A phenylalanine in a loop forms the hub of this binding site, with a helical stretch of the target to one side and strands to the other. The target is bacterial anthranilate/aminodeoxychorismate synthase component II, and its partner is a 63-residue minibinder. All structures and binding effects here come from computation, not measurement.

Target sequence: MILLIDNYDSFTFNLYQLLGVRCGTHDELRVVRNDALTADALVALRPDHVVLSPGPGHPRSSGLTLLATDLFPQTPLLGICLGHQALGLSQGAQVVRAPHPTHGQSVPIHHDETGLFRGVATPARAALYHSLVLAQDELPETLSVTARSAYGDTMAIQHRDRPHFGVQFHPESFMTDDGPTLIDNFLGTR

Starting binder: DDEKKLKELLKKFKEAAWAGASKEELIKILKQIEEALEKVPETSPEYKYHKYLAQQMKNYIQQ

Predicted starting complex, target first:
């Protein structure tokens, strides 16, 4: 079962459809809003994969999204945009205003061809809709950067010891290259 | 076949949008996408996803 924690994202249906197509008929996809359940009830769902949606606002106020990284330390977890920022924040990263804010654009990102990016050409085009990023010069030792923009902004992270991944960009957008491939690589993680 | 043609049209729209194509050009490609979708079986595993991409593209034109 794939658990999607929805942060009241205007485009959650995009992510739901992408996940539904890539998970096939063998997995159930369950959507829970970031304030709909207690932490204990959420853990009791026993998901095989956790996805943290995009959404408005600051990740400090994202409820179950911010808690999920500690609630599911051994479960594969993917944070997207706000969810990526929540993953970073949970590990001690700082969330700051993007020095080069980008909305409604597809830009090249440079990645390390590992993890989520296996089989993805570099650079790849990625859709950006954010004003907040993780501060690149104070990233905790538990996190590694796996993709960057041309301006050096962190675009993807991976936890060094947990199967946790974050992307600042939107794999569910038609403007992101190889979005389905990134999802397949994530779903193939334990 | 019809599904391959749909995928090629979806790719064509993406590349045109990236290149800054006119609203009129994007509308023409979107119409071809919608016609191709009508020919793909609704039981196809990717049908819902491709139909959903077409809606994203429609919204993009309106911005």
């Amino acid at each position: 079962m794939i658990l999607l924690i929805d942060n009241y994202d205007s485009f959650t249906f995009n992510l739901y459809q992408l996940l539904g197509v890539r998970c096939g008929t063998h997995d159930e996809l369950r959507v829970v809003r970031n304030d709909a359940l207690t932490a204990d009830a959420l853990v009791a769902l026993r998901p095989d994969h956790v996805v943290l949606s995009p959404g408005p606002g600051h990740p400090r106020s994202s409820g179950l999204t911010l808690l999920a990284t500690d609630l599911f330390p051994q479960t594969p977890l993917l944070g997207i945009c706000l969810g990526h920022q929540a993953l970073g924040l949970s590990q001690g990263a700082q969330v700051v205003r993007a020095p080069h804010p980008t909305h409604g654009q597809s830009v090249p990102i440079h990645h390390d061809e590992t993890g989520l990016f296996r089989g993805v050409a570099t650079p790849a085009r990625a859709a950006l809709y954010h004003s907040l990023v993780l501060a690149q010069d104070e990233l905790p030792e538990t996190l590694s950067v796996t993709a960057r923009s041309a301006y050096g902004d962190t675009m993807a992270i991976q936890h060094r010891d947990r199967p946790h991944f974050g992307v600042q960009f939107h794999p569910e957008s038609f403007m992101t290259d190889d979005g389905p491939t990134l999802i397949d690589n994530f779903l193939g993680t334990r | 076949d019809d599904e391959k043609k749909l995928k090629e049209l979806l790719k064509k729209f993406k590349e045109a949008a990236w290149a800054g194509a006119s609203k009129e050009e994007l509308i023409k490609i979107l119409k071809q996408i919608e016609e191709a979708l009508e020919k793909v079986p609704e039981t196809s595993p990717e049908y819902k996803y491709h139909k959903y991409l077409a809606q994203q593209m429609k919204n993009y034109i309106q911005q």

That phenylalanine is target F174. At the start it touches F13 on binder helix 1 and L53, Q56, M57 and Y60 on binder helix 3. Mutations always refer to the binder, and each candidate is compared with the working design, the best so far.

## Candidate 1

Q: Does the M57K variant bind more tightly or more loosely than the starting binder?

A: More loosely, by prediction. Binder M57 rests against target F174, whereas the lysine variant cannot be placed reliably. A charged tip probably suits that ring less well than nonpolar methionine. We keep M57.

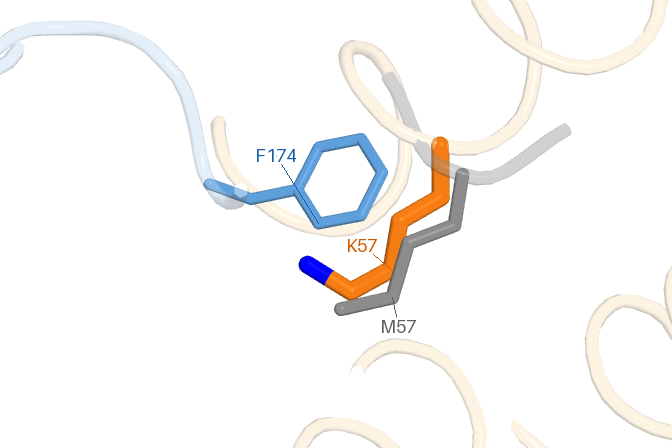
M57K beside target F174, with the old side chain gray, the new one orange and the target blue. Only one of the repeated predictions is pictured each time, with dashes for its possible hydrogen bonds; only those that persist from model to model count as bonds in the text.

## Candidate 2

Q: Does K48P/Y49T weaken or strengthen the binder's grip?

A: It strengthens the predicted grip. Early in binder helix 3, K48 only grazes target Q17, while proline, often tolerated near a helix's start, settles against target V21. Binder Y49 lies against target L18, V21 and P180; threonine keeps P180 and adds a hydrogen bond to target R22.

Binder Y52 also trades target F13 for L18 and gains hydrogen bonds to the backbone of target N14 and E172. The helix may simply sit better, though neither mutation can take sole credit. Both enter the working design.

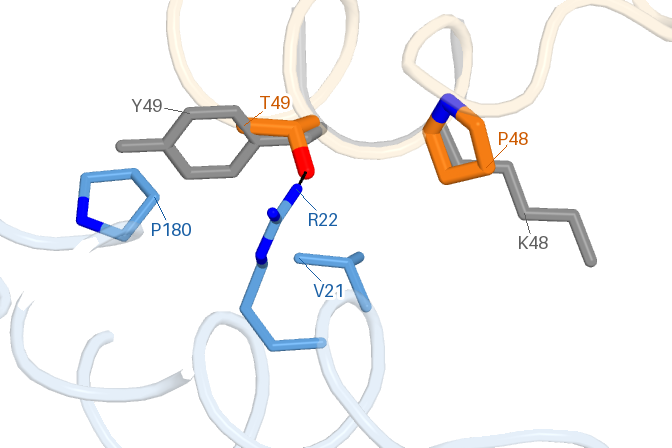
K48P/Y49T near target V21, R22 and P180, with the old binder laid onto the new pose.

## Candidate 3

Q: What's the likely effect of L53F?

A: A predicted gain in binding. Leucine, midway along binder helix 3, touches target F174; phenylalanine keeps that contact and reaches target P180. The larger ring plausibly fills the nonpolar space between them. Binder K14 also gains contact with target M175, and binder Q56 with target S173. We carry L53F forward.

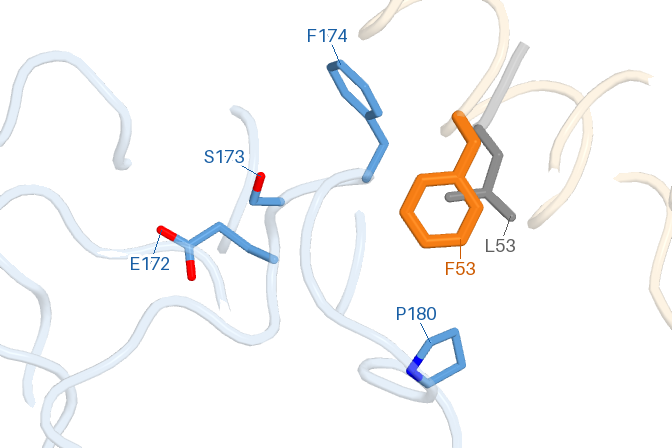
L53F among target E172, S173, F174 and P180.

## Candidate 4

Q: Can the P48T/Y60E variant out-bind the working design?

A: No, it is predicted to fall far short. Binder P48 and Y60 meet target V21 and F174 from opposite ends of helix 3, and without them no dependable arrangement emerges. Replacing a ring with an acid beside F174 is a plausible cause, but the proline's loss may contribute. We keep neither mutation.

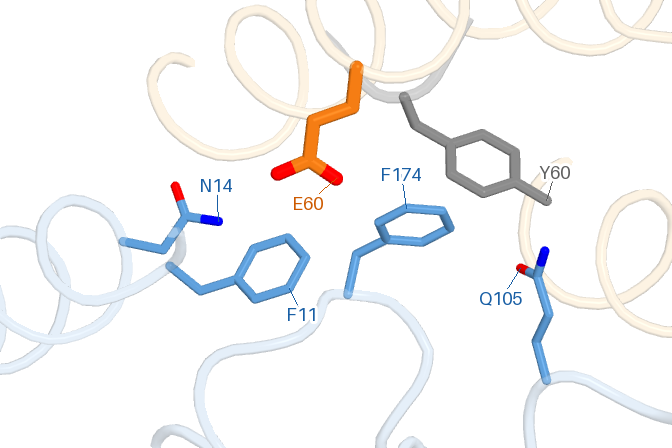
Y60E near target F11, N14, Q105 and F174, with the variant laid onto the earlier design's pose.

## Candidate 5

Q: Is it true, as a colleague thinks, that W18E/F53L binds more poorly than the working design?

A: Yes, the prediction agrees. On binder helix 1, W18 hydrogen-bonds to target S106 and lies against S106, R125 and M175. Glutamate keeps the hydrogen bond and forms a salt bridge with R125, but gives up the packing. Leucine at binder 53 loses target P180. Since that reversal undoes an earlier gain, we cannot judge the glutamate separately. The pair is dropped.

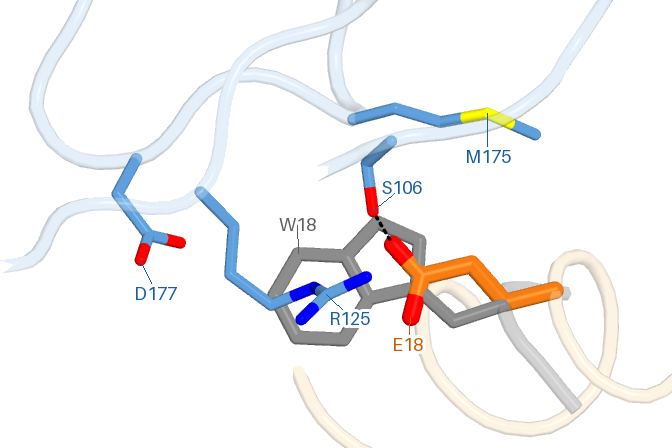
W18E beside target S106, R125, M175 and D177.

## Candidate 6

Q: Does A17Y/Q56N make binding tighter or looser?

A: Much looser in the model, so we leave it. Binder Q56 hydrogen-bonds to the backbone of target E172 and F174 and touches N14, S173 and F174. Asparagine retains only the F174 interactions, suggesting that an amide one carbon shorter lacks the reach.

Tyrosine at binder 17 swaps alanine's contact with target F174 for M175 and a hydrogen bond to the backbone of target G104, while binder K14 loses M175. Either mutation could be costly.

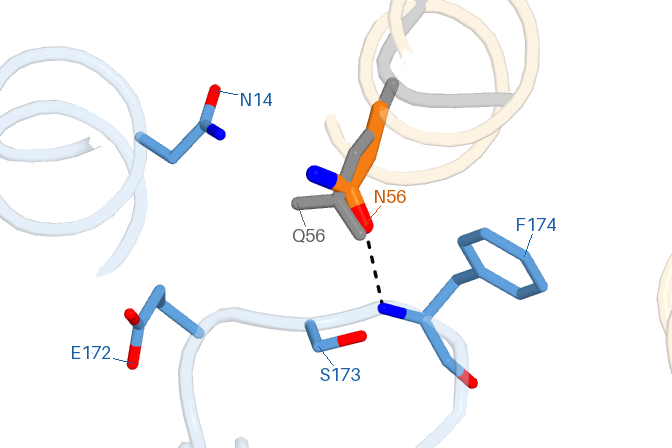
Q56N among target N14, E172, S173 and F174.

## Candidate 7

Q: Would P48W/T49D strengthen the grip or weaken it?

A: Weaken it, according to the prediction. Tryptophan still touches target V21. Aspartate keeps target P180 and turns threonine's hydrogen bond with target R22 into a salt bridge, but binder E46 loses its own bridge to R22. The acids may be competing for the arginine.

Binder Y52 and F53 pick up target V21 and S173 respectively, while binder K14 and A17 lose target M175 and F174. The working design stays.

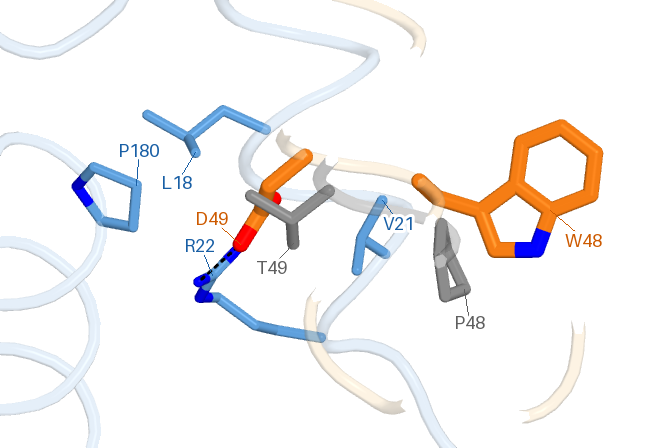
P48W/T49D near target L18, V21, R22 and P180.

## Candidate 8

Q: What should we expect from W18Y/Q56S?

A: A large loss in predicted binding. Tyrosine preserves tryptophan's packing partners, with its hydrogen bond going to the backbone of target M175 instead of S106. Serine merely brushes target F174 and makes none of glutamine's backbone bonds, which makes it a reasonable but unproven suspect. Binder Y60 gains target M175, but binder K14 loses it and binder A17 leaves F174. Both mutations are discarded.

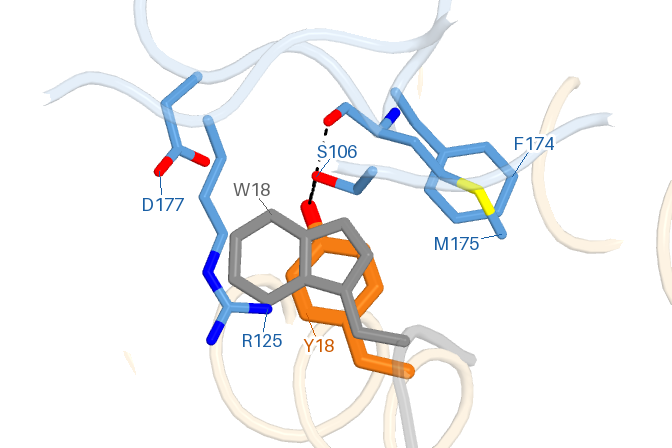
W18Y among target S106, R125, F174, M175 and D177.

## Candidate 9

Q: Can K14N/F53R outdo the working design?

A: No, its computed binding is far weaker, and its position on the target is uncertain. Binder K14 normally lies along target F174 and M175 and pairs with D177, a salt bridge that neutral asparagine cannot form. Arginine brings charge to where binder F53 meets nonpolar target F174 and P180. Both changes could hurt, and neither is kept.

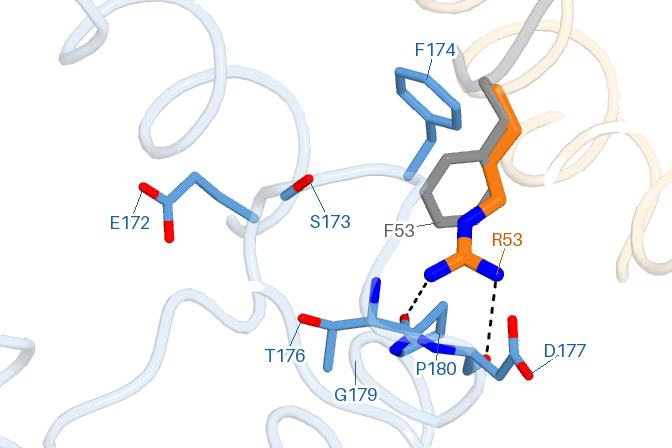
F53R beside target residues including F174, D177 and P180.

## Candidate 10

Q: A colleague thinks T49Y/Q56S binds more poorly than the working design; is that so?

A: Yes, far more poorly by prediction. The pair removes binder T49, which hydrogen-bonds to target R22, and binder Q56, which holds the target loop's backbone. No trustworthy pose remains to inspect. Serine at 56 again accompanies a large loss, though again with a second mutation. We retain T49 and Q56.

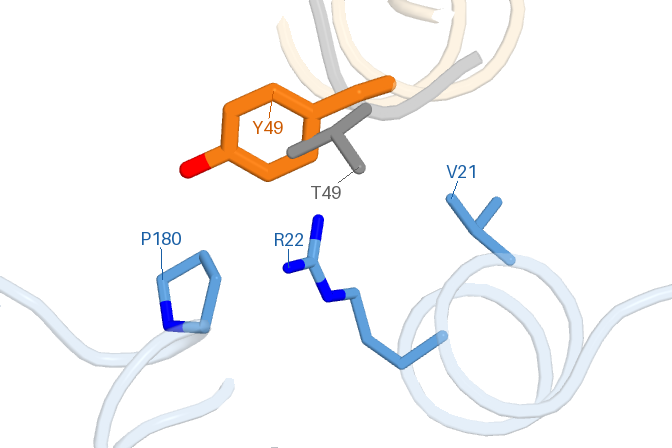
T49Y near target V21, R22 and P180.

## Candidate 11

Q: Does the P48I/Q56F variant hold the target more tightly or more loosely?

A: Far more loosely, the model suggests, with no settled placement. Isoleucine replaces the proline against target V21, and phenylalanine replaces the glutamine bonded to the backbone of target E172 and F174. A bulky ring cannot supply those hydrogen bonds, which may explain part of the loss. We set the pair aside.

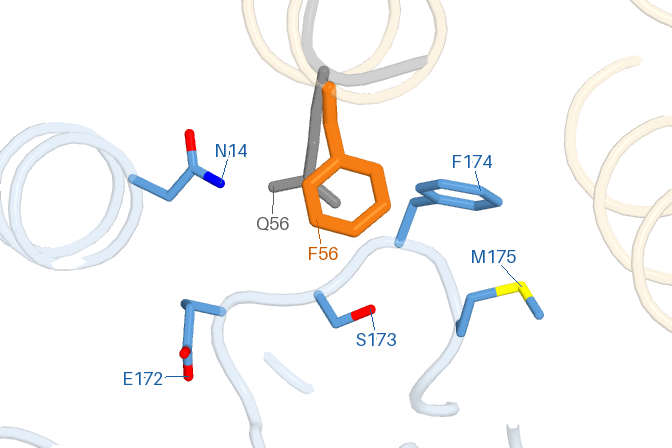
Q56F near target N14 and E172 through M175, with the variant laid onto the earlier design's pose.

## Candidate 12

Q: Does E46Y weaken or strengthen the hold on the target?

A: It greatly weakens the predicted hold. Binder E46, on helix 3, forms a salt bridge with target R22, and the tyrosine variant finds no convincing fit. This mutation comes alone, so the loss belongs to this position, most likely to the missing negative charge. E46 stays.

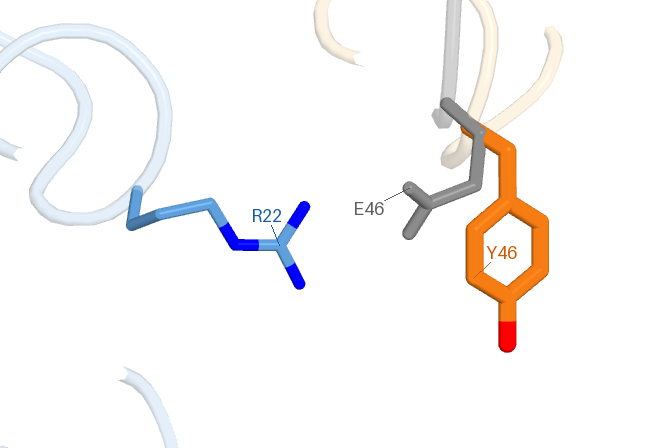
E46Y beside target R22.

## Candidate 13

Q: What's the likely result of W18Y/Y60Q?

A: A large drop in modelled binding. This time tyrosine at binder 18 touches target S106 and M175 but lacks tryptophan's R125 contact and S106 hydrogen bond. Glutamine at binder 60 still meets target F174, perhaps less effectively than a ring, and binder A17 loses F174. We cannot divide the blame, and we adopt neither.

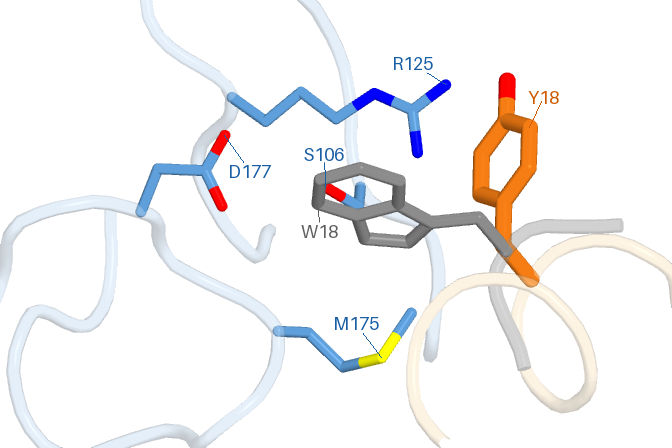
W18Y near target S106, R125, M175 and D177.

## Candidate 14

Q: Can the Y60M variant out-bind the working design?

A: No, it falls far short in the prediction. Methionine touches target F174 as tyrosine does, and only binder A17's contact with F174 disappears, so the contacts hardly explain a loss this large. Together with the glutamate and glutamine candidates, it suggests that binder position 60 benefits from a broad aromatic side chain. We keep Y60.

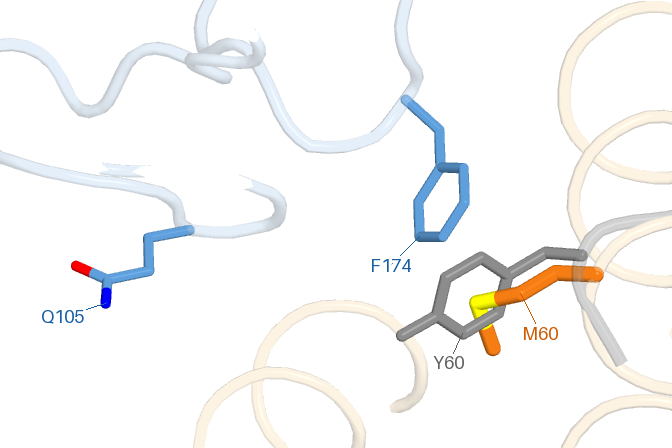
Y60M beside target Q105 and F174.

## Candidate 15

Q: Is it true, as a colleague suspects, that W18I/Y52M binds more poorly than the working design?

A: No, it is predicted to bind more strongly. Isoleucine stays against target S106 and R125, giving up M175 and the hydrogen bond to S106. Methionine, on binder helix 3, keeps target Q17 and L18 but loses tyrosine's packing against N14 and its bonds to the backbone of target N14 and E172. Binder Y60 gains target M175, while binder Q56 stops packing against target S173 and F174.

With so much lost, the contacts do not explain the gain; perhaps smaller side chains let the helices settle more comfortably. Both mutations join the working design.

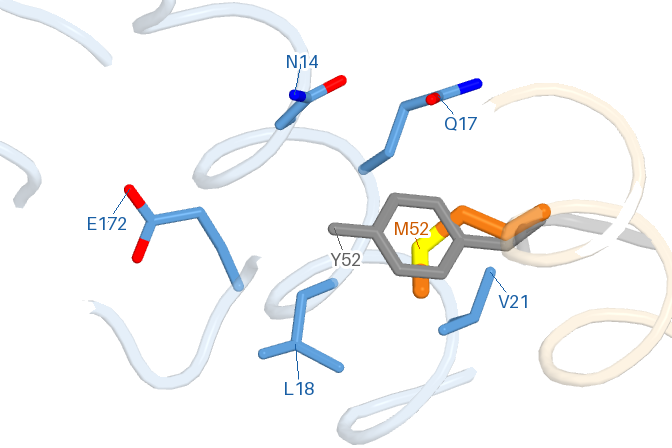
Y52M among target N14, Q17, L18, V21 and E172.

## Candidate 16

Q: Does M52L tighten or loosen binding?

A: Neither; predicted binding is about the same. Leucine rests on target Q17 and L18 just as methionine does, so either medium-sized nonpolar side chain seems to suit this patch of helix. The working design keeps M52.

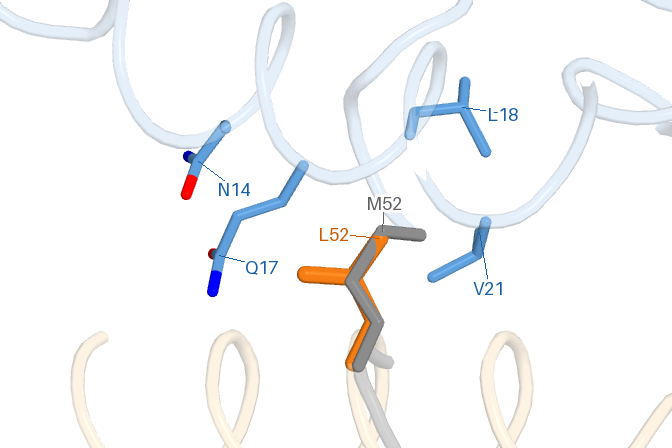
M52L near target N14, Q17, L18 and V21.

## Candidate 17

Q: Is the grip stronger or weaker with A17Q/F53Y?

A: Weaker, as computed. Binder A17 now only skims target F174 and M175. Glutamine makes fuller contact with M175, but binder K14 loses its own. Tyrosine at binder 53 keeps target F174 and P180, and binder Q56 regains packing against F174. These contacts leave the loss unexplained, although burying extra polar groups could carry a cost. We decline both mutations.

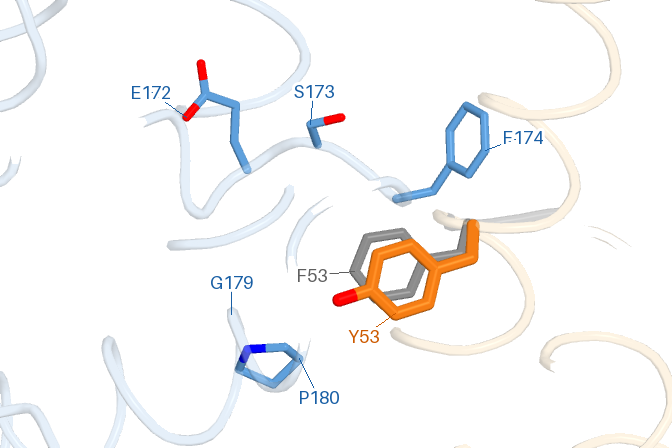
F53Y among target E172, S173, F174, G179 and P180.

## Candidate 18

Q: What effect is M57H likely to have?

A: A large predicted loss. Binder M57 lies against target F174, while the histidine variant has no reliable bound arrangement. Both histidine and lysine are more polar than methionine, which suggests that this spot favors a pliable, nonpolar side chain. M57 remains.

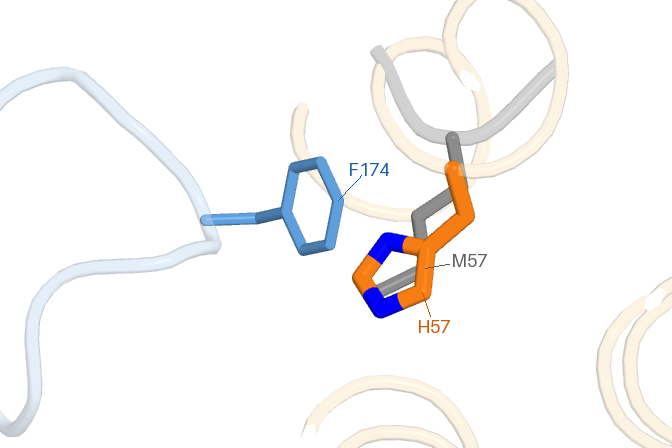
M57H beside target F174.

## The resulting design

The best design is candidate 15, which carries W18I/K48P/Y49T/Y52M/L53F. It is predicted to bind far better than the starting binder, with a confidently modelled interface.

Final sequence: DDEKKLKELLKKFKEAAIAGASKEELIKILKQIEEALEKVPETSPEYPTHKMFAQQMKNYIQQ

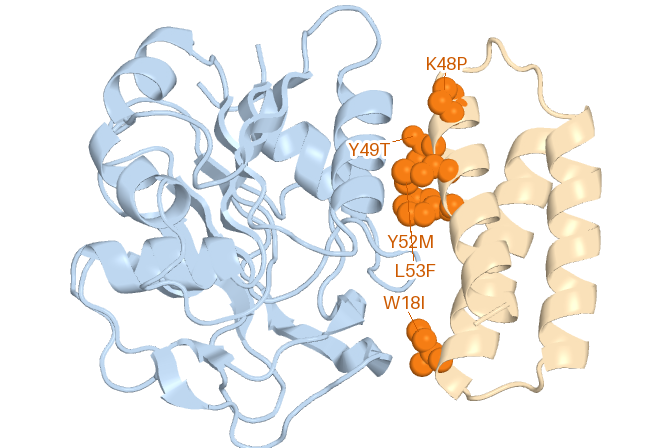
The final complex, with the target pale blue, the binder pale orange and side chains that differ from the start as orange spheres.

## What this target wants

The predictions favor surrounding target F174 with nonpolar and aromatic side chains: binder F13, F53, M57 and Y60, with F53 also reaching target P180. They favor keeping binder Q56, whose amide reaches the loop's backbone, although it is only ever changed alongside another position.

Around that core, the favored design pairs binder E46 and T49 with target R22, and binder K14 with target D177. Modest nonpolar residues complete it: binder P48 against target V21, methionine or leucine at binder 52 against target Q17 and L18, and binder I18 against target S106 and R125.

The predictions argue against putting charged or more polar residues at binder 53 and 57, removing the ring at 60, shortening or enlarging the side chain at 56, and giving up the acid at 46.